Mutating a nanobody against a nucleotidyltransferase domain-containing protein

The target is a nucleotidyltransferase domain-containing protein from Congzhengia.

Target sequence: MDLEKWLKEYEEKIKGLFHSRILFLGLQGSYSRGEADENSDIDVVLILDQVTADDLKQYRKAIDHMDYREKICGFVAGEKEISGWERADLFQFYYDTVPIIGSLDYFVPAPGREEAVRAVVAGACGIYHGASHNFLHGQSGAVLNGLCKTAAFVMRARLFCETGTFFRTRAELYAAADKTERELLDAGQRLKSDETLLKAEFETITQTLLSWTSEMVQKYSKQVGKYI

Starting nanobody, numbered sequentially along the chain: QVQLVESGGGLVQAGGSLRLSCAASGFTLSSFNSHWYRQAPGKEREWVAAILPKGGSTHYADSVKGRFTISRDNAKNTVYLQMNSLKPEDTAVYYCNVFNNDNPDEFLEYWGQGTQVTVSS

Folding the sequences together gives this model.
């Protein structure tokens, strides 16, 4: 896929539909990081002055005829919704989005250490629960792959707490990560290409996720109360 | 008694330089994540730079990258911020912040009282 050409066509369609109502257009996810493969979603971010059901209907009509419709994913919201969005969720959203039209700074202040701490704790709790549940019930390589992807964003939030820097790409993250985190990143890369696992590999990755997320919760939970 | 004391602020012309110091007493700074923040009147506190314990990797906000340098002297238990090519937009109170969360039972964080930097055009 020619991403630049596709984005230009998308932008032209959305401009023709919404005109001056477009307050922000951006791209996030693996396409924005230059890390996409044939299975990746195209995560577009569209912020309008407001969003009604009629707006969503018109938006759907516009994108239903585009090439790669099945890959189109992302975020559509009004100005008031993004301005009040949950701060832990906003951390990754803000730093992983590459702007095309406008700036997220219009809506929200740039997330800082407080939001990063919340993102670490919330993400680690979710991974711990998901890893335990998967071990007990599903034993799915696909679920484990998803947990490793979420762990990468928890690592980015943790490193932001220490460095003030969001390590956006895998290469940057890998270089900054510790040994355990690199093991999880390696596991995630392998699962991305082949979700089939030997029983011992599944158990080792699951134990690493459980112990690492337990450590993240223990180290960062005390800071959440300080910054709320 | 634990203290962080910033010094080295003052009035400087645009294009000039200042060196800020953050001296720690009552604890060993080398095991802490060390940061500089700044706050201009009427604005939210802004992160500026970080230096990590051991290894000493440094990180900077985009607005200061290439102009500011953070460093640490473990023997003097002091963190520095060398500020070059100063702009009026750099005018703020600069704060030293350090934290250590290696022990899950004890989160340690200290802030200095700040030092004023004023850059005139």
């Amino acid at each position: 896929m020619d991403l630049e050409k596709w984005l230009k066509e998308y932008e032209e369609k959305i401009k023709g539909l919404f005109h001056s109502r477009i307050l922000f257009l951006g791209l996030q996810g693996s396409y924005s990081r230059g890390e996409a493969d044939e299975n990746s979603d195209i995560d577009v971010v569209l912020i309008l002055d407001q969003v009604t059901a009629d707006d969503l209907k018109q938006y759907r009509k516009a994108i239903d005829h585009m090439d790669y419709r099945e890959k189109i994913c992302g975020f559509v919201a009004g100005e008031k919704e993004i301005s009040g969005w949950e701060r832990a969720d906003l951390f990754q959203f803000y730093y992983d989005t590459v702007p095309i039209i406008g700036s997220l700074d219009y809506f929200v202040p740039a997330p800082g250490r407080e939001e990063a701490v919340r993102a670490v704790v919330a993400g680690a709790c979710g991974i711990y629960h998901g890893a335990s549940h998967n071990f007990l019930h599903g034993q799915s390589g696909a679920v484990l792959n998803g947990l490793c992807k979420t762990a990468a964003f928890v690592m980015r939030a943790r490193l932001f707490c220490e460095t003030g820097t969001f390590f956006r790409t895998r290469a940057e993250l890998y270089a900054a990560a510790d040994k355990t985190e690199r093991e999880l990143l390696d596991a995630g890369q392998r699962l991305k290409s082949d979700e089939t696992l030997l029983k011992a590999e599944f158990e080792t990755i699951t134990q690493t996720l459980l112990s690492w997320t337990s450590e993240m919760v223990q180290k960062y939970s005390k800071q959440v109360g300080k910054y709320i | 008694q634990v203290q962080l004391v910033e010094s080295g602020g003052g009035l400087v012309q645009a294009g000039g330089s200042l060196r800020l110091s953050c001296a720690a007493s009552g604890f060993t700074l080398s095991s802490f994540n060390s940061h500089w923040y700044r706050q201009a009147p009427g604005k939210e506190r802004e992160w500026v730079a970080a230096i990590l314990p051991k290894g000493g990797s440094t990180h900077y906000a985009d607005s200061v990258k290439g102009r500011f340098t953070i460093s640490r002297d473990n023997a003097k238990n002091t963190v520095y911020l060398q500020m070059n090519s100063l702009k009026p937009e750099d005018t703020a109170v600069y704060y030293c912040n350090v934290f250590n969360n290696d022990n899950p039972d004890e989160f340690l964080e200290y802030w200095g009282q700040g030092t004023q930097v004023t850059v005139s055009s």

Every structure and every change in binding here is a computed prediction, not a measurement.

What happens when the binder's CDR3 loop takes Asp105Arg and Phe107Lys together?

Result: Predicted binding is greatly reduced. In the parent sequence, Phe107 rests against target Gln223 and Lys226, while Asp105 just grazes target Lys222. The mutant cannot be placed reliably on the target. New positive charges near these lysines may be repelled, but the effects of the two mutations cannot be separated.

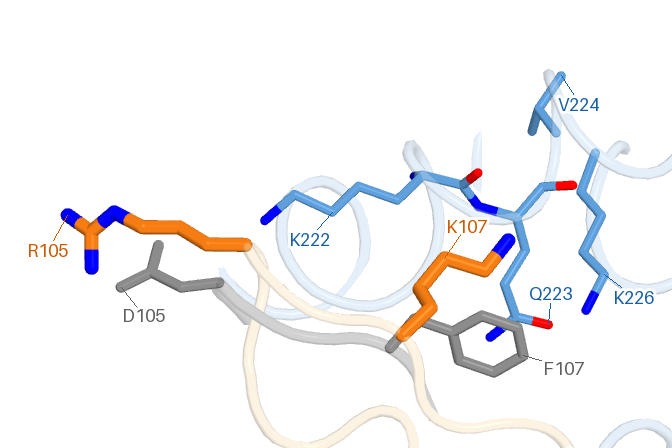
Asp105Arg and Phe107Lys overlaid on the parent pose, with old side chains in gray, new ones in orange, and target Lys222, Gln223, Val224 and Lys226 in blue. Here and below, any dashes link polar atoms that lie close in one sampled model; the discussion ignores those that don't recur across predictions.

How does the single binder mutation Phe107Thr fare?

Result: It is strongly disfavored by the calculation, which finds no dependable binding arrangement. Threonine is short and polar, and probably cannot cover target Gln223 and Lys226 as the broad phenyl ring does.

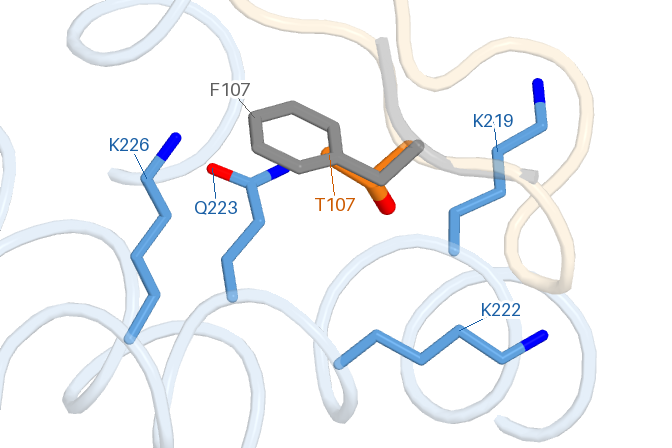
Phe107Thr superimposed on the parent pose, beside target Lys219, Lys222, Gln223 and Lys226.

What does His59Leu do in the binder's CDR2?

Result: The mutant is expected to be a much weaker binder. His59 lies against target Thr163 and Phe167, and with leucine the position of the nanobody becomes uncertain. A flat ring may fit this surface better than a branched aliphatic side chain.

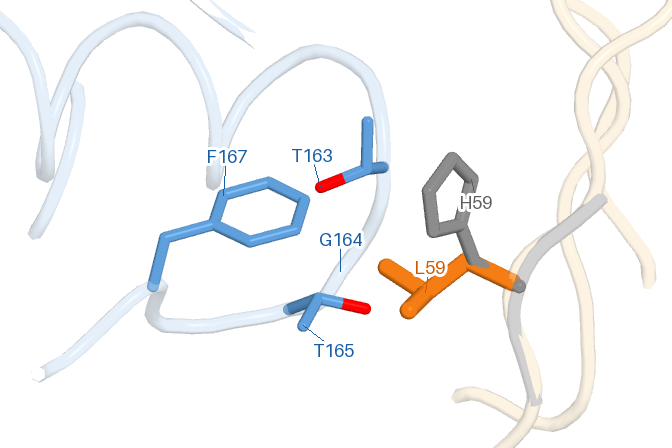
His59Leu overlaid on the parent pose, near target Thr163, Gly164, Thr165 and Phe167.

What is the effect of Asn33Tyr in the binder's CDR1?

Result: There is a large predicted loss. The compact Asn33 sits against target Glu162, and the much larger tyrosine may not have room there. The mutant gives no trustworthy complex in which to check that idea.

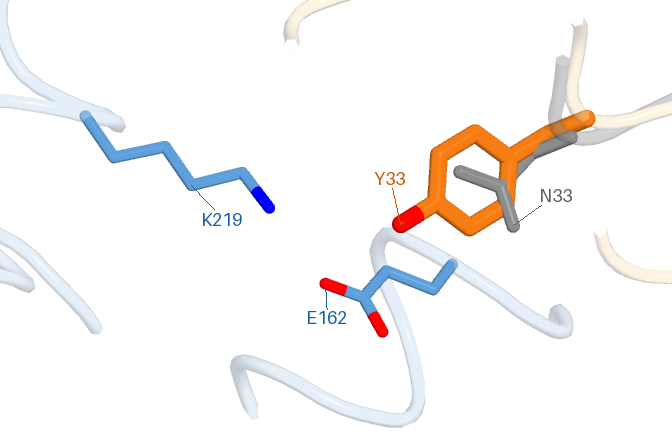
Asn33Tyr with target Glu162 and Lys219.

How does the binder respond to Ala50Tyr in CDR2?

Result: This mutation is predicted to weaken binding greatly, and it leaves the docking unresolved. Ala50 already reaches target Thr163 with only a methyl group, so a tyrosine ring plausibly forces the surfaces apart.

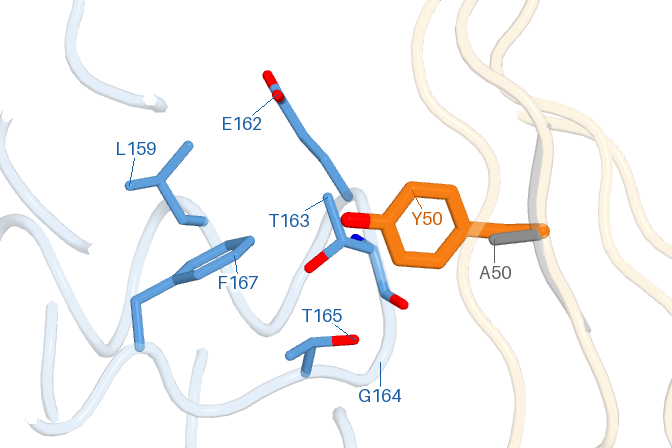
Ala50Tyr laid onto the parent pose, with target residues including Glu162, Thr163 and Phe167.

What follows from Asp105Asn in the binder's CDR3?

Result: Predicted binding is sharply reduced, and the mutant has no reliable placement. The marginal contact between Asp105 and target Lys222 hardly explains so large an effect. Asparagine keeps the size but removes the charge, which suggests that longer-range attraction to the target's lysines, or the shape of the loop, depends on aspartate.

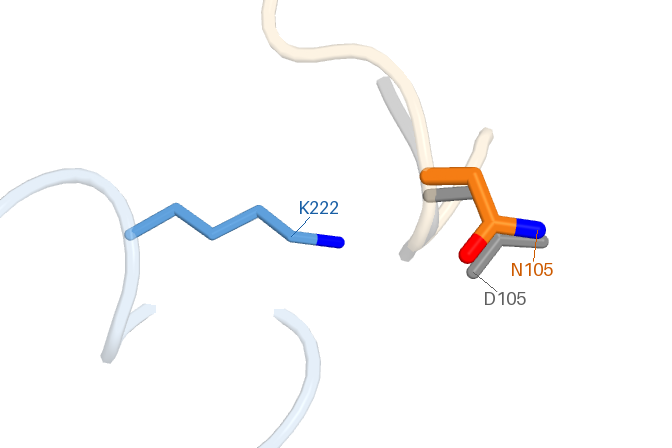
Asp105Asn overlaid on the parent pose, next to target Lys222.

What if the binder carries both His59Ser and Phe107Glu?

Result: The pair is heavily disfavored, and no convincing complex emerges. It removes the ring beside target Thr163 and Phe167 as well as the ring beside target Gln223 and Lys226. Any attraction between glutamate and lysine appears insufficient to compensate. The starting nanobody is still the parent sequence.

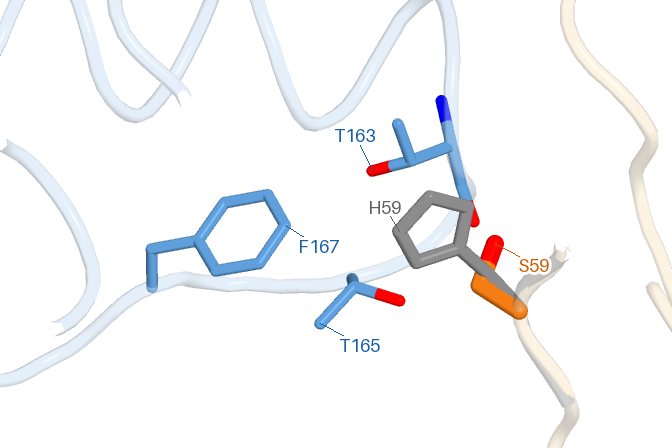
His59Ser superimposed on the parent pose, with target Thr163, Thr165 and Phe167.

What does Asn101Asp do in the binder's CDR3?

Result: Predicted binding is improved, and this mutant becomes the parent sequence. Asn101 only brushes target Lys219, Tyr220 and Gln223, whereas Asp101 settles against Lys219, forms a salt bridge with it and hydrogen-bonds to Gln223. Binder Asp105 also gains a salt bridge to target Lys222, although binder His35 and Phe99 no longer pack against target Glu162. The added negative charge seems to suit this lysine-rich helix.

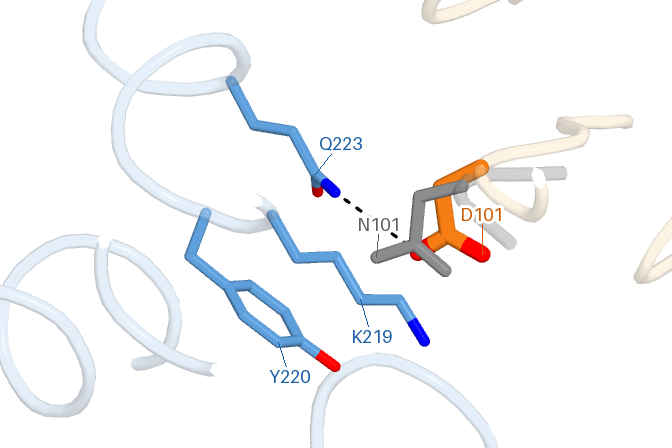
Asn101Asp with target Lys219, Tyr220 and Gln223.

How does Phe107Leu affect this new parent sequence?

Result: It brings a large predicted loss. Leu107 touches the same target residues as phenylalanine, Gln223 and Lys226, so the contacts alone do not explain the drop. Taken with the threonine mutant, it suggests that the ring's size or flat shape matters beyond being hydrophobic.

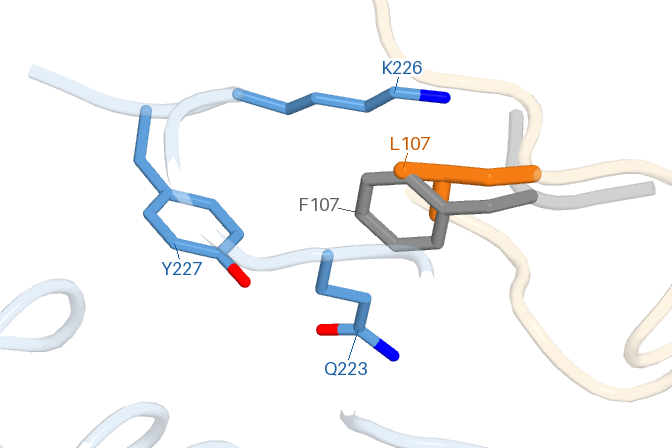
Phe107Leu with target Gln223, Lys226 and Tyr227.

What happens when His59Phe and Phe99Tyr enter the binder together?

Result: The pair is favored by the calculation, and both mutations are carried forward. Phe59 lies against target Thr163 as histidine does. In CDR3, Tyr99 keeps a ring against target Arg113 and adds a hydrogen bond to the backbone of target Cys161, the kind of bond its hydroxyl allows.

Elsewhere, binder His35 and Leu52 gain packing against target Glu162, and binder Pro104 against target Lys219. His35 loses its hydrogen bond to the Glu162 backbone, and binder Asp105 its salt bridge to target Lys222. This mutant alone cannot show which mutation supplies the gain.

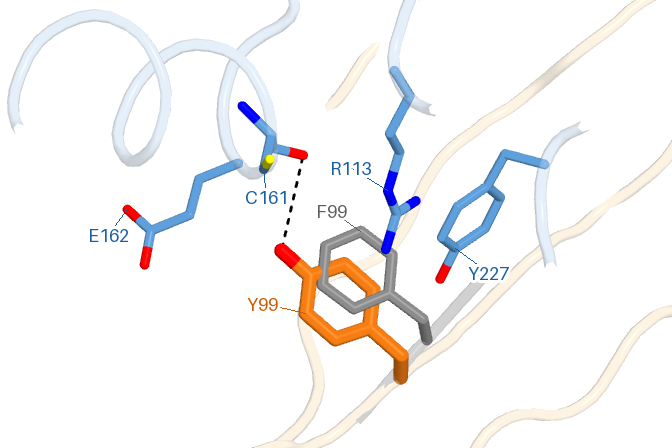
Phe99Tyr with target Arg113, Cys161, Glu162 and Tyr227.

What is the combined effect of Leu52Lys and Phe59Tyr in the binder's CDR2?

Result: A much weaker binder is expected, with no well-defined position on the target. In the parent sequence, Leu52 leans on target Glu162 and Phe59 on target Thr163. Lysine could in principle pair with the glutamate, but burying a charge or a hydroxyl here may be costly. Either mutation could be responsible.

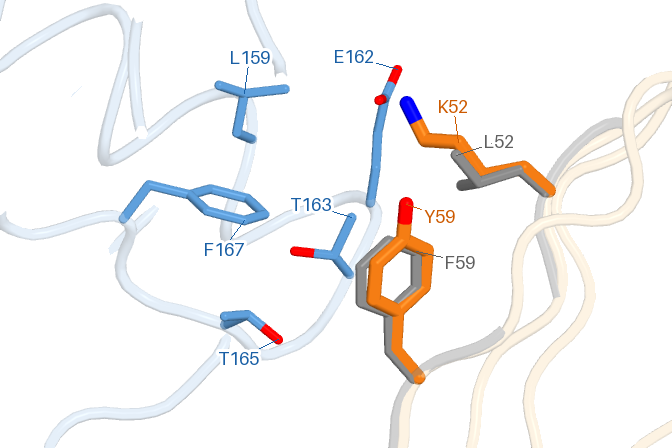
Leu52Lys and Phe59Tyr overlaid on the parent pose, with target residues including Glu162, Thr163 and Phe167.

How does Gly56Asp, also in the binder's CDR2, fare?

Result: Predicted binding is essentially unchanged, and the parent sequence keeps Gly56. Neither residue makes a lasting contact with the target, so the new charge presumably has no partner.

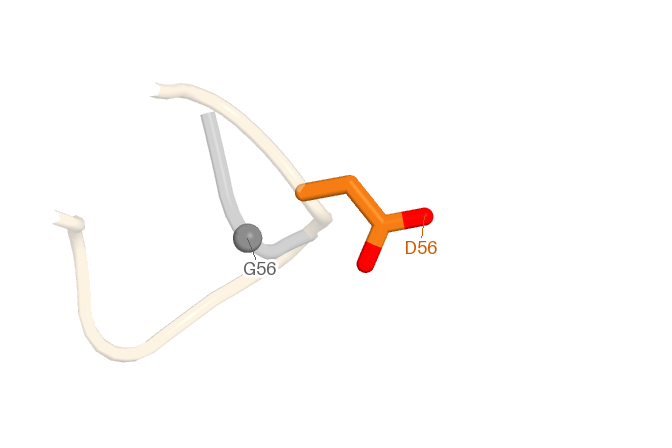
Gly56Asp, with no target residue near enough to be drawn.

What does Asn97Gln do in the binder's CDR3?

Result: It is predicted to weaken binding. Asn97 hydrogen-bonds to target Arg113, whereas glutamine, longer by a methylene group, bonds to target Tyr227 instead. Binder Trp111 loses its contact with that tyrosine, so the extra length may disturb the local fit. Binder His35 regains its bond to the target Glu162 backbone and binder Phe59 reaches target Phe167, but these apparently do not make up the difference.

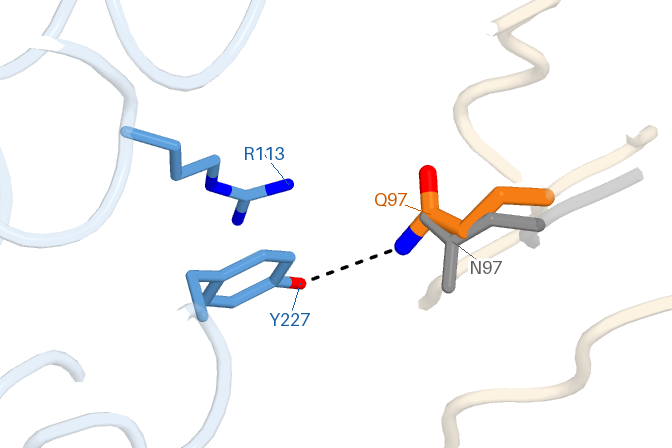
Asn97Gln with target Arg113 and Tyr227.

What if the binder takes Phe59Trp along with Tyr99Gly?

Result: The calculation strongly disfavors this mutant and cannot settle on a complex. Glycine removes the side chain that meets target Arg113 and Cys161, and may loosen CDR3. Tryptophan may be too bulky beside target Thr163, though its own effect is not isolated.

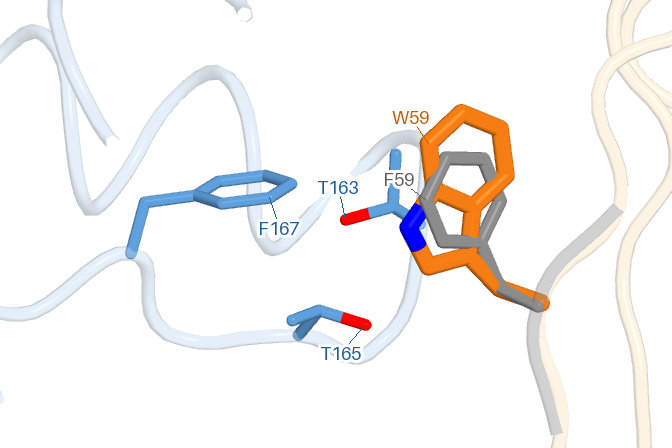
Phe59Trp laid onto the parent pose, near target Thr163, Thr165 and Phe167.

What is the effect of Glu109Leu in the binder's CDR3?

Result: There is a large predicted gain, and the mutant becomes the parent sequence. Glu109 touches and hydrogen-bonds to target Tyr227. Leucine gives up that bond and nestles against both Tyr227 and target Lys226. A tyrosine ring and the hydrocarbon stem of a lysine plausibly suit a nonpolar partner, which is cheaper to remove from water than a carboxylate.

The neighbors adjust too. Binder Tyr37 now meets target Tyr227, binder Asn97 moves its hydrogen bond from target Arg113 to Tyr227, and binder His35 recovers its bond to the target Glu162 backbone. Binder Pro104 loses its packing against target Lys219.

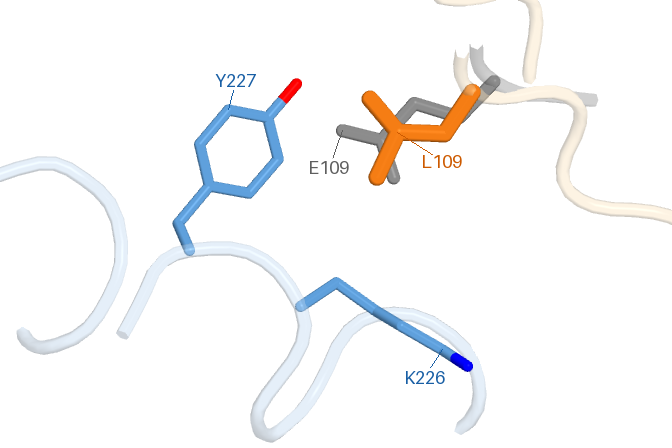
Glu109Leu with target Lys226 and Tyr227.

How does the same binder position respond to Leu109Phe?

Result: Predicted binding is greatly reduced, and the mutant's placement is uncertain. Phenylalanine is also hydrophobic, but its larger, rigid ring may not fit where leucine meets target Lys226 and Tyr227.

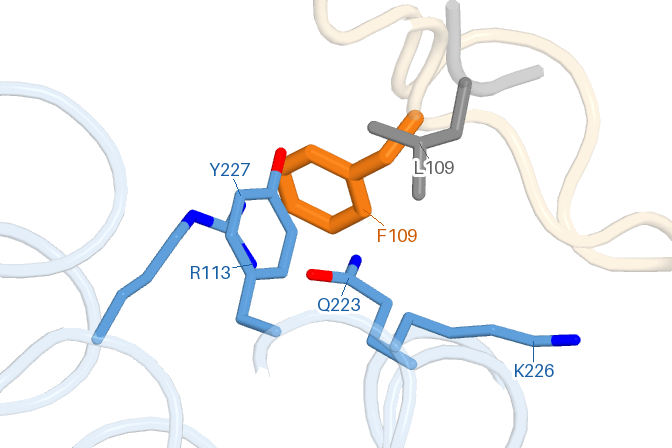
Leu109Phe overlaid on the parent pose, with target Arg113, Gln223, Lys226 and Tyr227.

What happens with Phe59His, which restores the binder's original residue?

Result: The mutant is expected to be a far weaker binder, so Phe59 stays. Both rings touch target Thr163, and the local contacts do not explain the difference, though binder Tyr37 loses its packing against target Tyr227. This single mutation shows that the calculation prefers Phe59 in the present sequence, perhaps because a less polar ring seats the nanobody better.

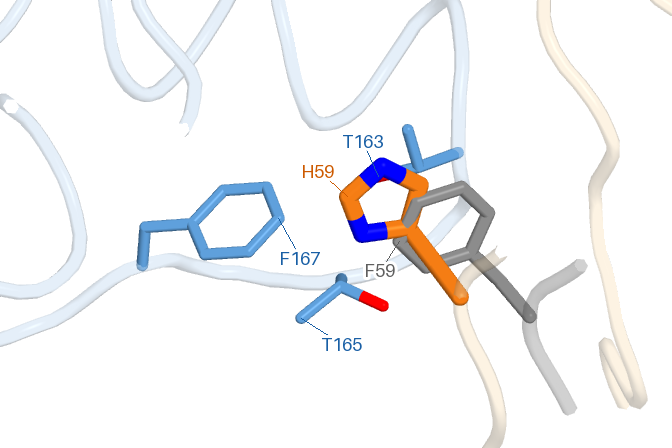
Phe59His with target Thr163, Thr165 and Phe167.

The best design overall carries His59Phe, Phe99Tyr, Asn101Asp and Glu109Leu. It is predicted to bind far more strongly than the starting nanobody, and its interface is modelled with confidence.

Final sequence: QVQLVESGGGLVQAGGSLRLSCAASGFTLSSFNSHWYRQAPGKEREWVAAILPKGGSTFYADSVKGRFTISRDNAKNTVYLQMNSLKPEDTAVYYCNVYNDDNPDEFLLYWGQGTQVTVSS

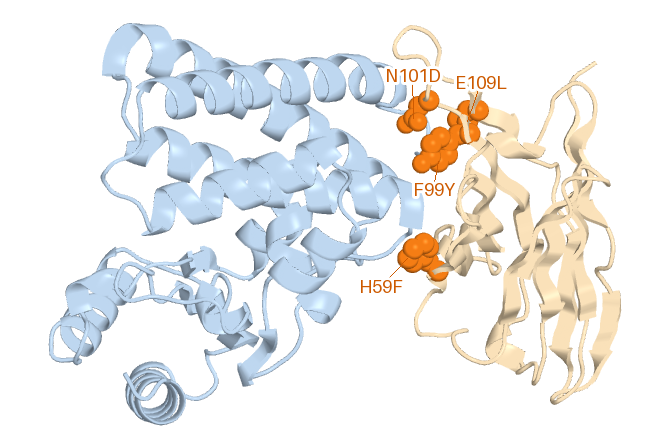
The whole final complex, with the target in pale blue, the binder in pale orange and the side chains that differ from the start as orange spheres.

The predictions favor a binder that surrounds target Tyr227. Leucine suits binder position 109, while Asn97 and the framework residues Tyr37 and Trp111 also lie against that tyrosine, and framework Arg45 hydrogen-bonds to its backbone. Binder Tyr99 rests against target Arg113 and, in the final model, hydrogen-bonds to it.

Along the target's lysine-rich stretch, the predictions favor acidic side chains and an aromatic ring: binder Asp101 at target Lys219 and Gln223, binder Asp105 near target Lys222, and binder Phe107 across target Gln223 and Lys226. The backbone of binder Pro104 also bonds to Lys222. Around target Glu162 to Gly164, they favor a close, largely nonpolar fit from binder Trp47, Ala50, Leu52 and Phe59, with His35 bonding to the target backbone.

In the binder, the predictions argue against tyrosine at 33 or 50, leucine or histidine at 59, glutamine at 97 and phenylalanine at 109, and against giving up the charge at 105 or the ring at 107.